# Shaping a nanobody to a helical surface of a Flavobacteriales ATPase

The target was an ATPase from an unclassified member of the Flavobacteriales, possibly a single domain of the protein. The binder was a nanobody of 113 residues. All structures and binding effects described here were predicted, and none was measured.

Target sequence: MPRKLILIGPESTGKTTLSIYLAKLYNFDLIAEYSREYLSKKNNSYSYVDLKKIAIQQNQIEKDNNSEKIIIDTDLLTIKIWSEFKYGSCDPEIEKIISSYDRNKRYYLLLNDDIKWEYDPLRKNKNDRSEIFALHKNLLEKKGFNYSIIRGTAINRINNAIKVVEERFLSKN

Starting nanobody: DVQLVESGGGLVQPGGSLRLSCAASESIFRKNVMAWYRQGPGEQRELVAVIARNGFTVYADSVKGRFTISRDNAKNMVYLLMSNLRPEDTAVYYCNRIYSDPWGQGTQVTVSS

Predicted starting complex, target first:
């Protein structure tokens, strides 16, 4: 049975809000996205090397958590994609940590950027978020991680996520 | 064995209040999450509010601040206190664990002047 439920996907898809709600609904520990804390101390100014620092600390926070079931808002898969998208490369230490991930203990919720309601059509945001979604999906598949795509908006998104959690993450039969 | 009985609906004027009740079989209620849904004329059933066994709640934006979901785990009951009701709240209200067959008959709420 997987131990770690990870929310992943493009920015502004509601990952943080959904992670908080799921943690509260199930009384799971929540590991917040460390980059938010790190970048706030640097006035959101960062370089390629900062992504490595963020990744190492995010990984350490995850390793230090011994709870039986945890929810993680973003992991090193997103940092890898972030690094490659912005800088064209990813530090080998990030790759090394990702290679150590146990696929049987991790279950991913990939949040879809639901285009129907909140999307600004035909704008620059379309290409970036859609491309970043596809990069996440491809990486999950290429590395063989277990995942489900979460669609919908507002309370329907929460409902769809709960269904996946009950059927795929918590299912004992 | 799997039963859901909604009650407490009725006709109410705009601005009024109603309290809906849901009696669920033990097998349904034992699930962590219970919810209220509603279905207006010609519409799809939509989620209104969610409550976990630990009391944590989530609400649809359209009802936030006006509706309160609660549960009594000892009695296998879920409630929906609706206040400041509006004509657009008119619907058949259903309770269930997260969207899953079977459903009860629901309880009609009509908000009309």
């Amino acid at each position: 049975m997987p131990r770690k439920l990870i929310l992943i996907g493009p920015e502004s898809t509601g990952k943080t809000t959904l992670s908080i709600y799921l943690a509260k609904l199930y009384n799971f520990d929540l590991i917040a996205e460390y980059s938010r804390e790190y970048l706030s101390k640097k006035n959101n100014s960062y370089s390629y090397v900062d992504l490595k620092k963020i990744a190492i600390q995010q990984n350490q926070i995850e390793k230090d958590n011994n709870s039986e079931k945890i929810i993680i808002d973003t992991d090193l898969l997103t940092i890898k994609i972030w690094s490659e998208f912005k800088y064209g490369s990813c530090d080998p230490e990030i790759e090394k940590i990702i290679s150590s991930y146990d696929r049987n203990k991790r279950y991913y919720l990939l949040l879809n950027d639901d285009i129907k309601w909140e999307y600004d059509p035909l704008r620059k945001n379309k290409n970036d978020r859609s491309e970043i979604f596809a990069l996440h999906k491809n990486l999950l598949e290429k590395k063989g991680f277990n995942y489900s795509i979460i669609r919908g908006t507002a309370i329907n998104r929460i409902n769809n996520a709960i269904k996946v959690v009950e059927e795929r993450f918590l299912s004992k039969n | 064995d799997v039963q859901l009985v909604e009650s407490g609906g009725g006709l109410v004027q705009p601005g009024g209040s109603l309290r809906l009740s849901c009696a669920a079989s033990e097998s349904i209620f034992r699930k962590n999450v219970m919810a209220w849904y509603r279905q207006g004329p010609g519409e799809q059933r939509e989620l209104v509010a969610v409550i976990a066994r630990n009391g944590f709640t989530v609400y649809a934006d359209s009802v936030k601040g006006r509706f309160t979901i609660s549960r009594d785990n000892a009695k296998n009951m879920v409630y929906l206190l609706m206040s400041n009701l509006r004509p657009e709240d008119t619907a058949v209200y259903y309770c269930n664990r997260i969207y899953s067959d079977p459903w009860g008959q629901g309880t009609q709420v009509t908000v009309s002047s």

The site lay mainly on two helical stretches of the target. One presented Tyr21, Lys24, Leu25 and Tyr26, and the other Ile155, Ile158, Asn159, Ile162, Lys163, Glu166 and Glu167.

The starting nanobody met the first stretch with Ala52, Phe56 and Val58 of its CDR2 loop, while its Asn32 and Asn54 formed hydrogen bonds to the target backbone. Val58 also reached the second stretch, as did framework residues Leu47 and Ala60 and, from CDR3, Ile98. Each round edited the best design so far and was judged against it.

## 1. F56E and I98N

With F56E and I98N, predicted affinity fell steeply, and both were discarded. Binder Phe56 had rested against target Tyr21, Lys24 and Leu25, and Ile98 against target Asn159 and Ile162. The variant could not be placed reliably on the target. Making both side chains polar probably removed useful nonpolar burial, though their shares could not be separated.

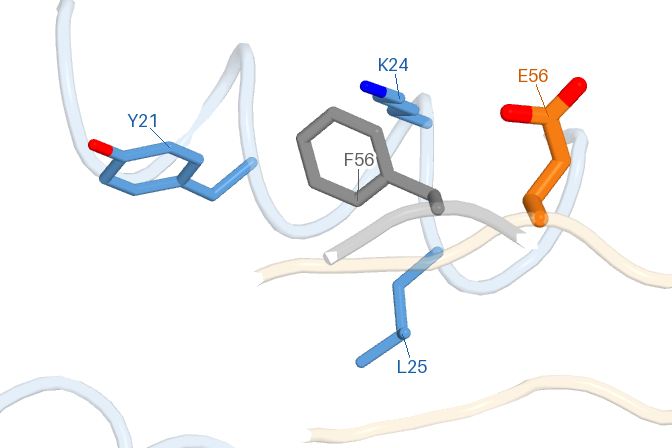
F56E is shown with the old side chain in gray, the new one in orange, and target Tyr21, Lys24 and Leu25 in blue. Throughout, dashed lines are the polar contacts of just the one model drawn; the text follows the consensus of the predictions, so the two can differ.

## 2. N32D and F56S

Combining N32D with F56S made the nanobody far less likely to bind, by the model, so the starting design stood. No dependable binding arrangement emerged. In CDR1, Asn32 had hydrogen-bonded to the backbone of target Leu25, and aspartate lacks its donor group. Serine offers little of the surface of Phe56. Either loss could have mattered.

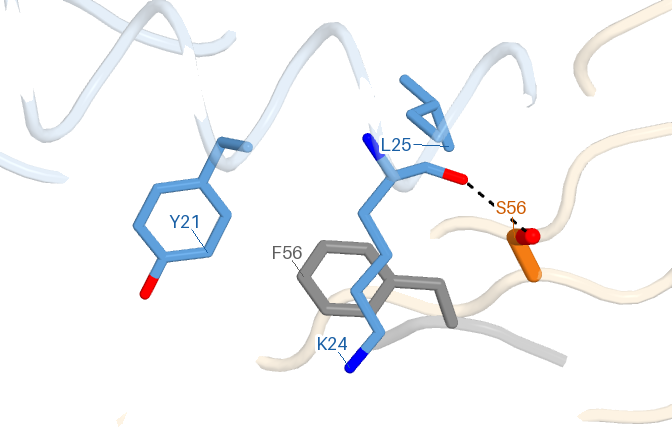
F56S is shown beside target Tyr21, Lys24 and Leu25.

## 3. V58I and I98V

The edits V58I and I98V raised predicted affinity, and both were carried forward. Binder Val58 had contacted target Tyr21 and Ile155, whereas Ile58 lay against Tyr21, Leu25 and Ile158. At binder position 98, valine kept the contact with target Ile162 and gave up Asn159. The extra carbon at 58 may have filled the space between the helices better, but neither edit was tested alone.

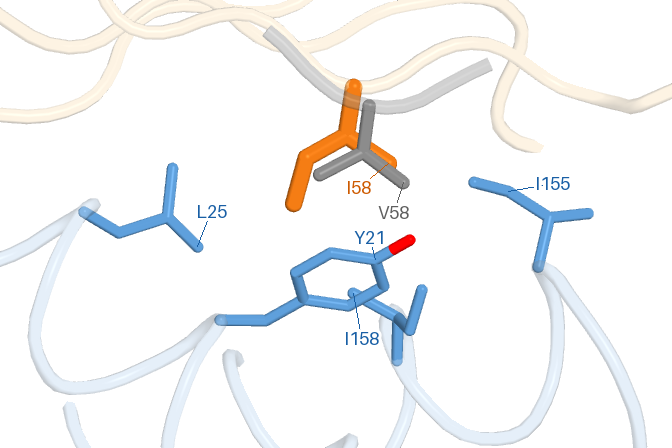
V58I is shown among target Tyr21, Leu25, Ile155 and Ile158.

## 4. V33K

V33K was expected to reduce affinity greatly and was dropped. In CDR1, Val33 had leaned on target Tyr26. Lysine retained that contact, added target Leu25 and formed a salt bridge with Glu166, while binder Ile58 gained target Ile155. These gains did not explain the decline. Possibly, stripping water from a charge beside nonpolar residues cost more than the salt bridge returned.

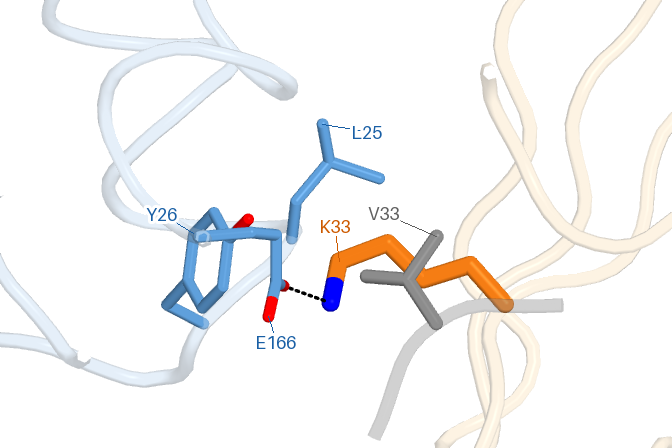
V33K is shown with target Leu25, Tyr26 and Glu166.

## 5. I58T and Y99R

After I58T and Y99R, predicted affinity fell sharply, and neither was kept. Binder Ile58 had engaged target Tyr21, Leu25 and Ile158, and Tyr99 in CDR3 had lain against target Lys163. The variant's position was uncertain. Threonine may have brought a hydroxyl into a nonpolar patch, and arginine may have been repelled by the lysine.

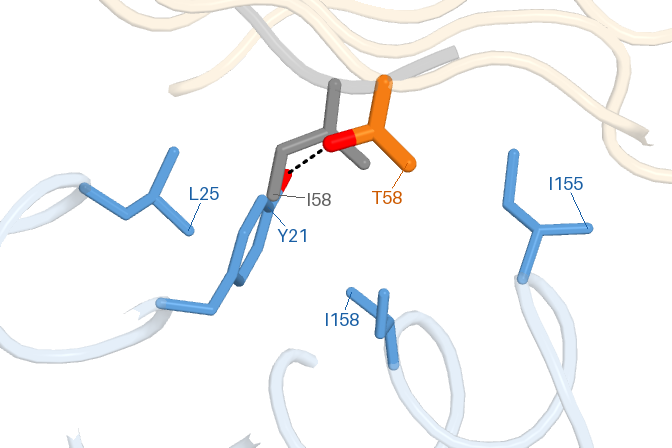
I58T is shown with target Tyr21, Leu25, Ile155 and Ile158.

## 6. V50F

V50F left predicted affinity essentially unchanged and was not adopted. Binder Val50 had only grazed target Leu25 and Ile162, while the phenyl ring spread across Ile155, Ile158, Asn159 and Ile162. Elsewhere, binder Val33 gained target Ile162, and binder Tyr99 lost target Lys163. There seemed to be room for a ring, but broader contact brought no net benefit.

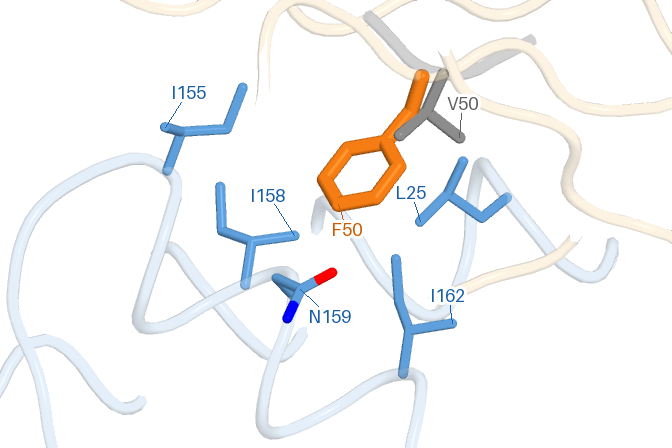
V50F is shown facing target Leu25, Ile155, Ile158, Asn159 and Ile162.

## 7. I58Y

The single edit I58Y made binding much less likely, by the model, and isoleucine stayed. Its contacts with target Tyr21, Leu25 and Ile158 gave way to a complex with no trustworthy geometry. The large, rigid tyrosine probably suited this space less well than a compact, branched side chain.

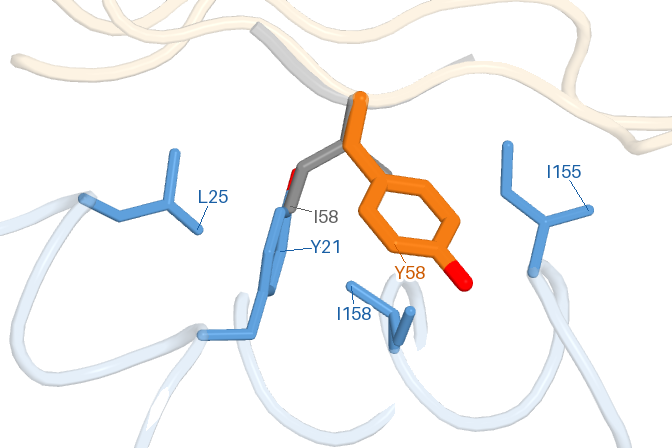
I58Y is shown against target Tyr21, Leu25, Ile155 and Ile158.

## 8. A52W and Y59F

A52W together with Y59F caused a large fall in predicted affinity, and the pair was set aside. Binder Ala52 had sat against target Leu25, while Tyr59 only brushed target Ile155. The model found no convincing placement for the variant. Crowding by tryptophan was a plausible cause, although the loss of the tyrosine hydroxyl was not tested separately.

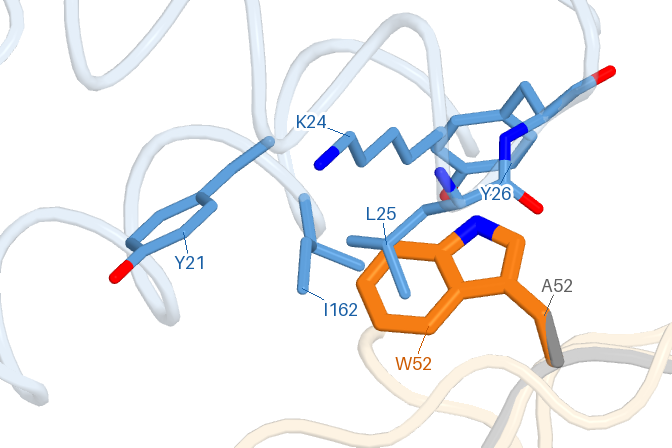
A52W is shown with the variant superimposed on the earlier design's pose, near target Tyr21, Lys24, Leu25, Tyr26 and Ile162.

## 9. F56K and V98I

The pair F56K and V98I was expected to reduce affinity severely and was rejected. Binder Phe56 had covered target Tyr21, Lys24 and Leu25, and Val98 had met target Ile162. The new contacts could not be assigned with confidence. Because the starting design had accommodated Ile98, suspicion fell mainly on exchanging the aromatic ring for a charge.

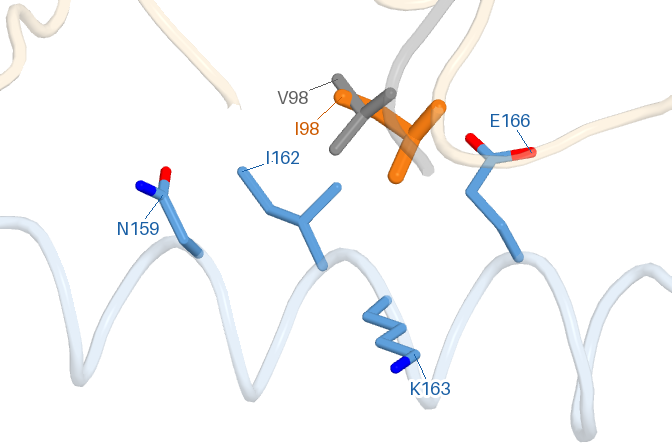
V98I is shown beside target Asn159, Ile162, Lys163 and Glu166.

## 10. I58M

With I58M, predicted affinity fell far below that of the best design so far, which was retained. Methionine touched the same target residues as isoleucine, namely Tyr21, Leu25 and Ile158, so the contacts offered no explanation. A flexible, unbranched chain may have fitted less snugly or cost more to hold in place.

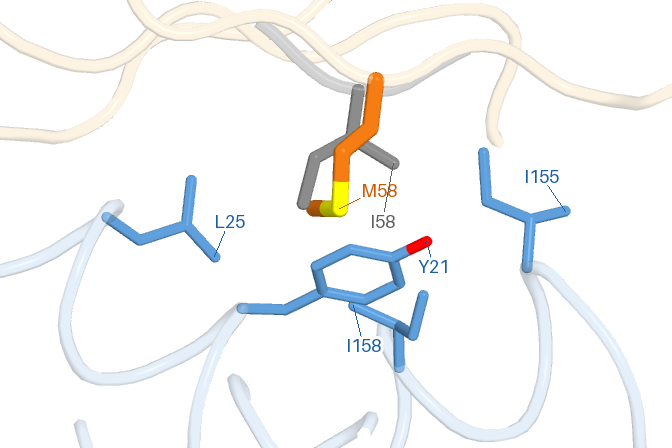
I58M is shown among target Tyr21, Leu25, Ile155 and Ile158.

## 11. A52M and Y99S

A nanobody carrying A52M and Y99S was far less likely to bind, by the model, and went no further. Binder Ala52 had adjoined target Leu25, and Tyr99 target Lys163, but the variant had no well-defined place on the target. As in round 8, added bulk at position 52 may have crowded the interface, though a second edit again clouded the cause.

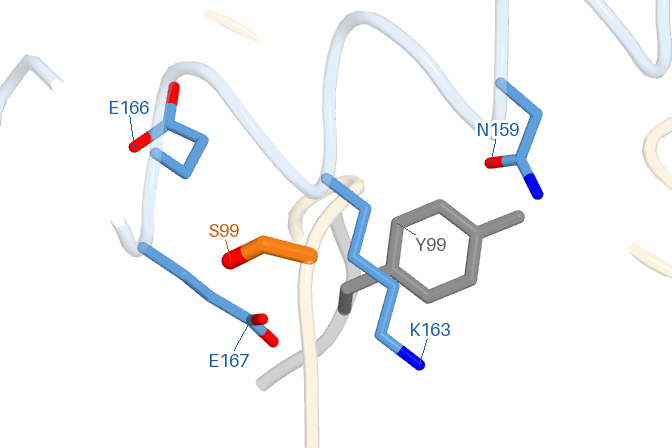
Y99S is shown with target Asn159, Lys163, Glu166 and Glu167.

## 12. T57S

T57S was expected to enhance affinity and became part of the best design so far. Neither threonine nor serine made lasting contact with the target, so direct interactions did not account for the gain. Removing a methyl group between binder Phe56 and Ile58 may have helped those neighbours settle.

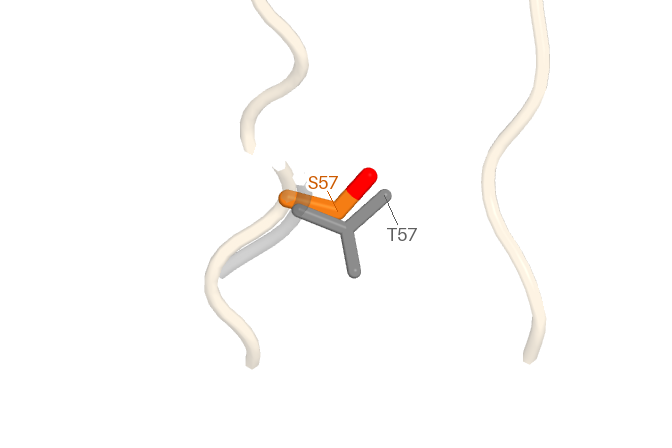
T57S is shown with no target residue near enough to be drawn.

## 13. Y59L and Y99G

When Y59L and Y99G were introduced, predicted affinity rose, and both were kept. Binder Leu59 skimmed target Ile155, as tyrosine had. The backbone of binder Tyr99 had by now formed a hydrogen bond to target Lys163, whereas Gly99 made only faint contact with Lys163 and Glu167. The contacts left the gain unexplained. Glycine may have relaxed CDR3, but either edit could have been responsible.

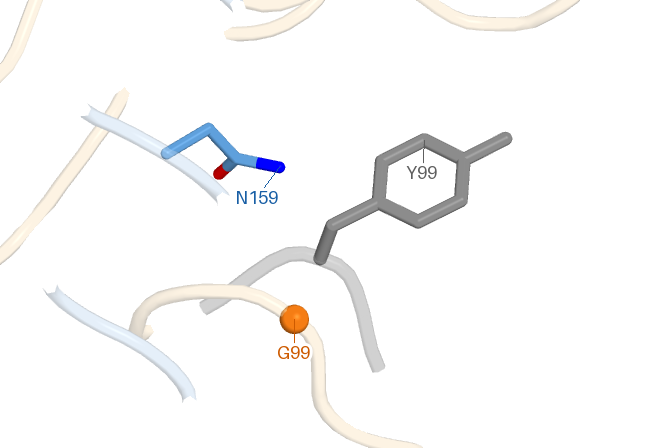
Y99G is shown near target Asn159.

## 14. I58Y

I58Y, tried on the updated design, lowered predicted affinity greatly and was discarded. This time the tyrosine could be placed: it kept target Tyr21 and Ile158 but exchanged Leu25 for Ile155. The shift suggested that the ring could not sit where isoleucine had.

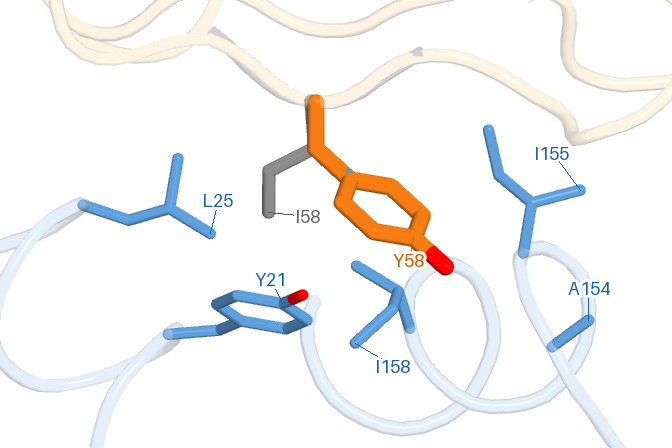
I58Y is shown with target Tyr21, Leu25, Ala154, Ile155 and Ile158.

## 15. I58M

Repeating I58M made binding far less likely, by the model, and Ile58 remained. Methionine held target Tyr21 and Ile158 but lost Leu25, and binder Phe56 parted from target Tyr21. A poorer shape at one position appeared to disturb a neighbouring contact too.

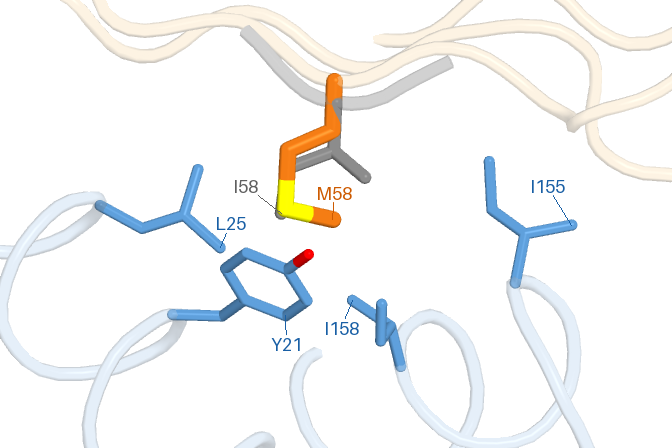
I58M is shown beside target Tyr21, Leu25, Ile155 and Ile158.

## 16. K31G

K31G made no appreciable difference to predicted affinity and was not carried forward. In CDR1, Lys31 had made glancing contact with target Asn173, and glycine made none that persisted. This peripheral side chain apparently contributed little.

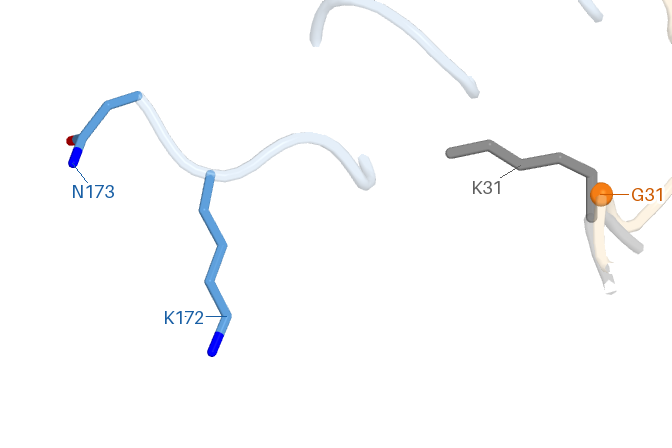
K31G is shown near target Lys172 and Asn173.

## The resulting design and the target's preferences

The best design overall came from round 13 and carried T57S, V58I, Y59L, I98V and Y99G. By the model, it was far more likely to bind than the starting nanobody, and its interface was predicted with confidence.

Final nanobody: DVQLVESGGGLVQPGGSLRLSCAASESIFRKNVMAWYRQGPGEQRELVAVIARNGFSILADSVKGRFTISRDNAKNMVYLLMSNLRPEDTAVYYCNRVGSDPWGQGTQVTVSS

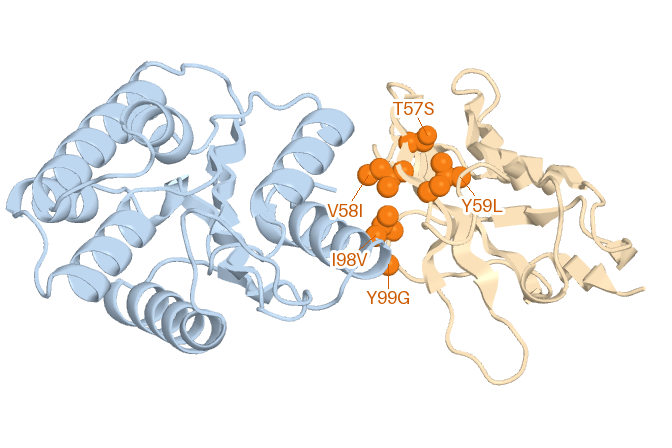
The whole final complex is shown with the target in pale blue, the binder in pale orange, and side chains that differ from the start as orange spheres.

The predictions favored a closely fitted nonpolar surface spanning both helices. Binder Ile58 bridged target Tyr21, Leu25 and Ile158, while binder Phe56 and Ala52 also met target Leu25. The binder's Val33, Val50 and Val98 gathered around target Ile162, and its Leu47 and Ala60 covered target Ile155. Hydrogen bonds joined binder Asn32 and Asn54 to the backbone of target Leu25 and Lys24, respectively, and binder Tyr37 to target Asn159.

The clearest predicted preferences in the binder were for a compact, branched, nonpolar side chain at 58 and for valine over lysine at 33. Paired edits suggested keeping an aromatic ring at 56 and a small residue at 52. Position 50 accepted valine or phenylalanine. Where contact was light or absent, the model favored serine at 57 and the combination of leucine at 59 with glycine at 99. It disfavored tyrosine or methionine at 58, and designs that put charged or polar groups in place of the nonpolar contacts, even when a new salt bridge formed.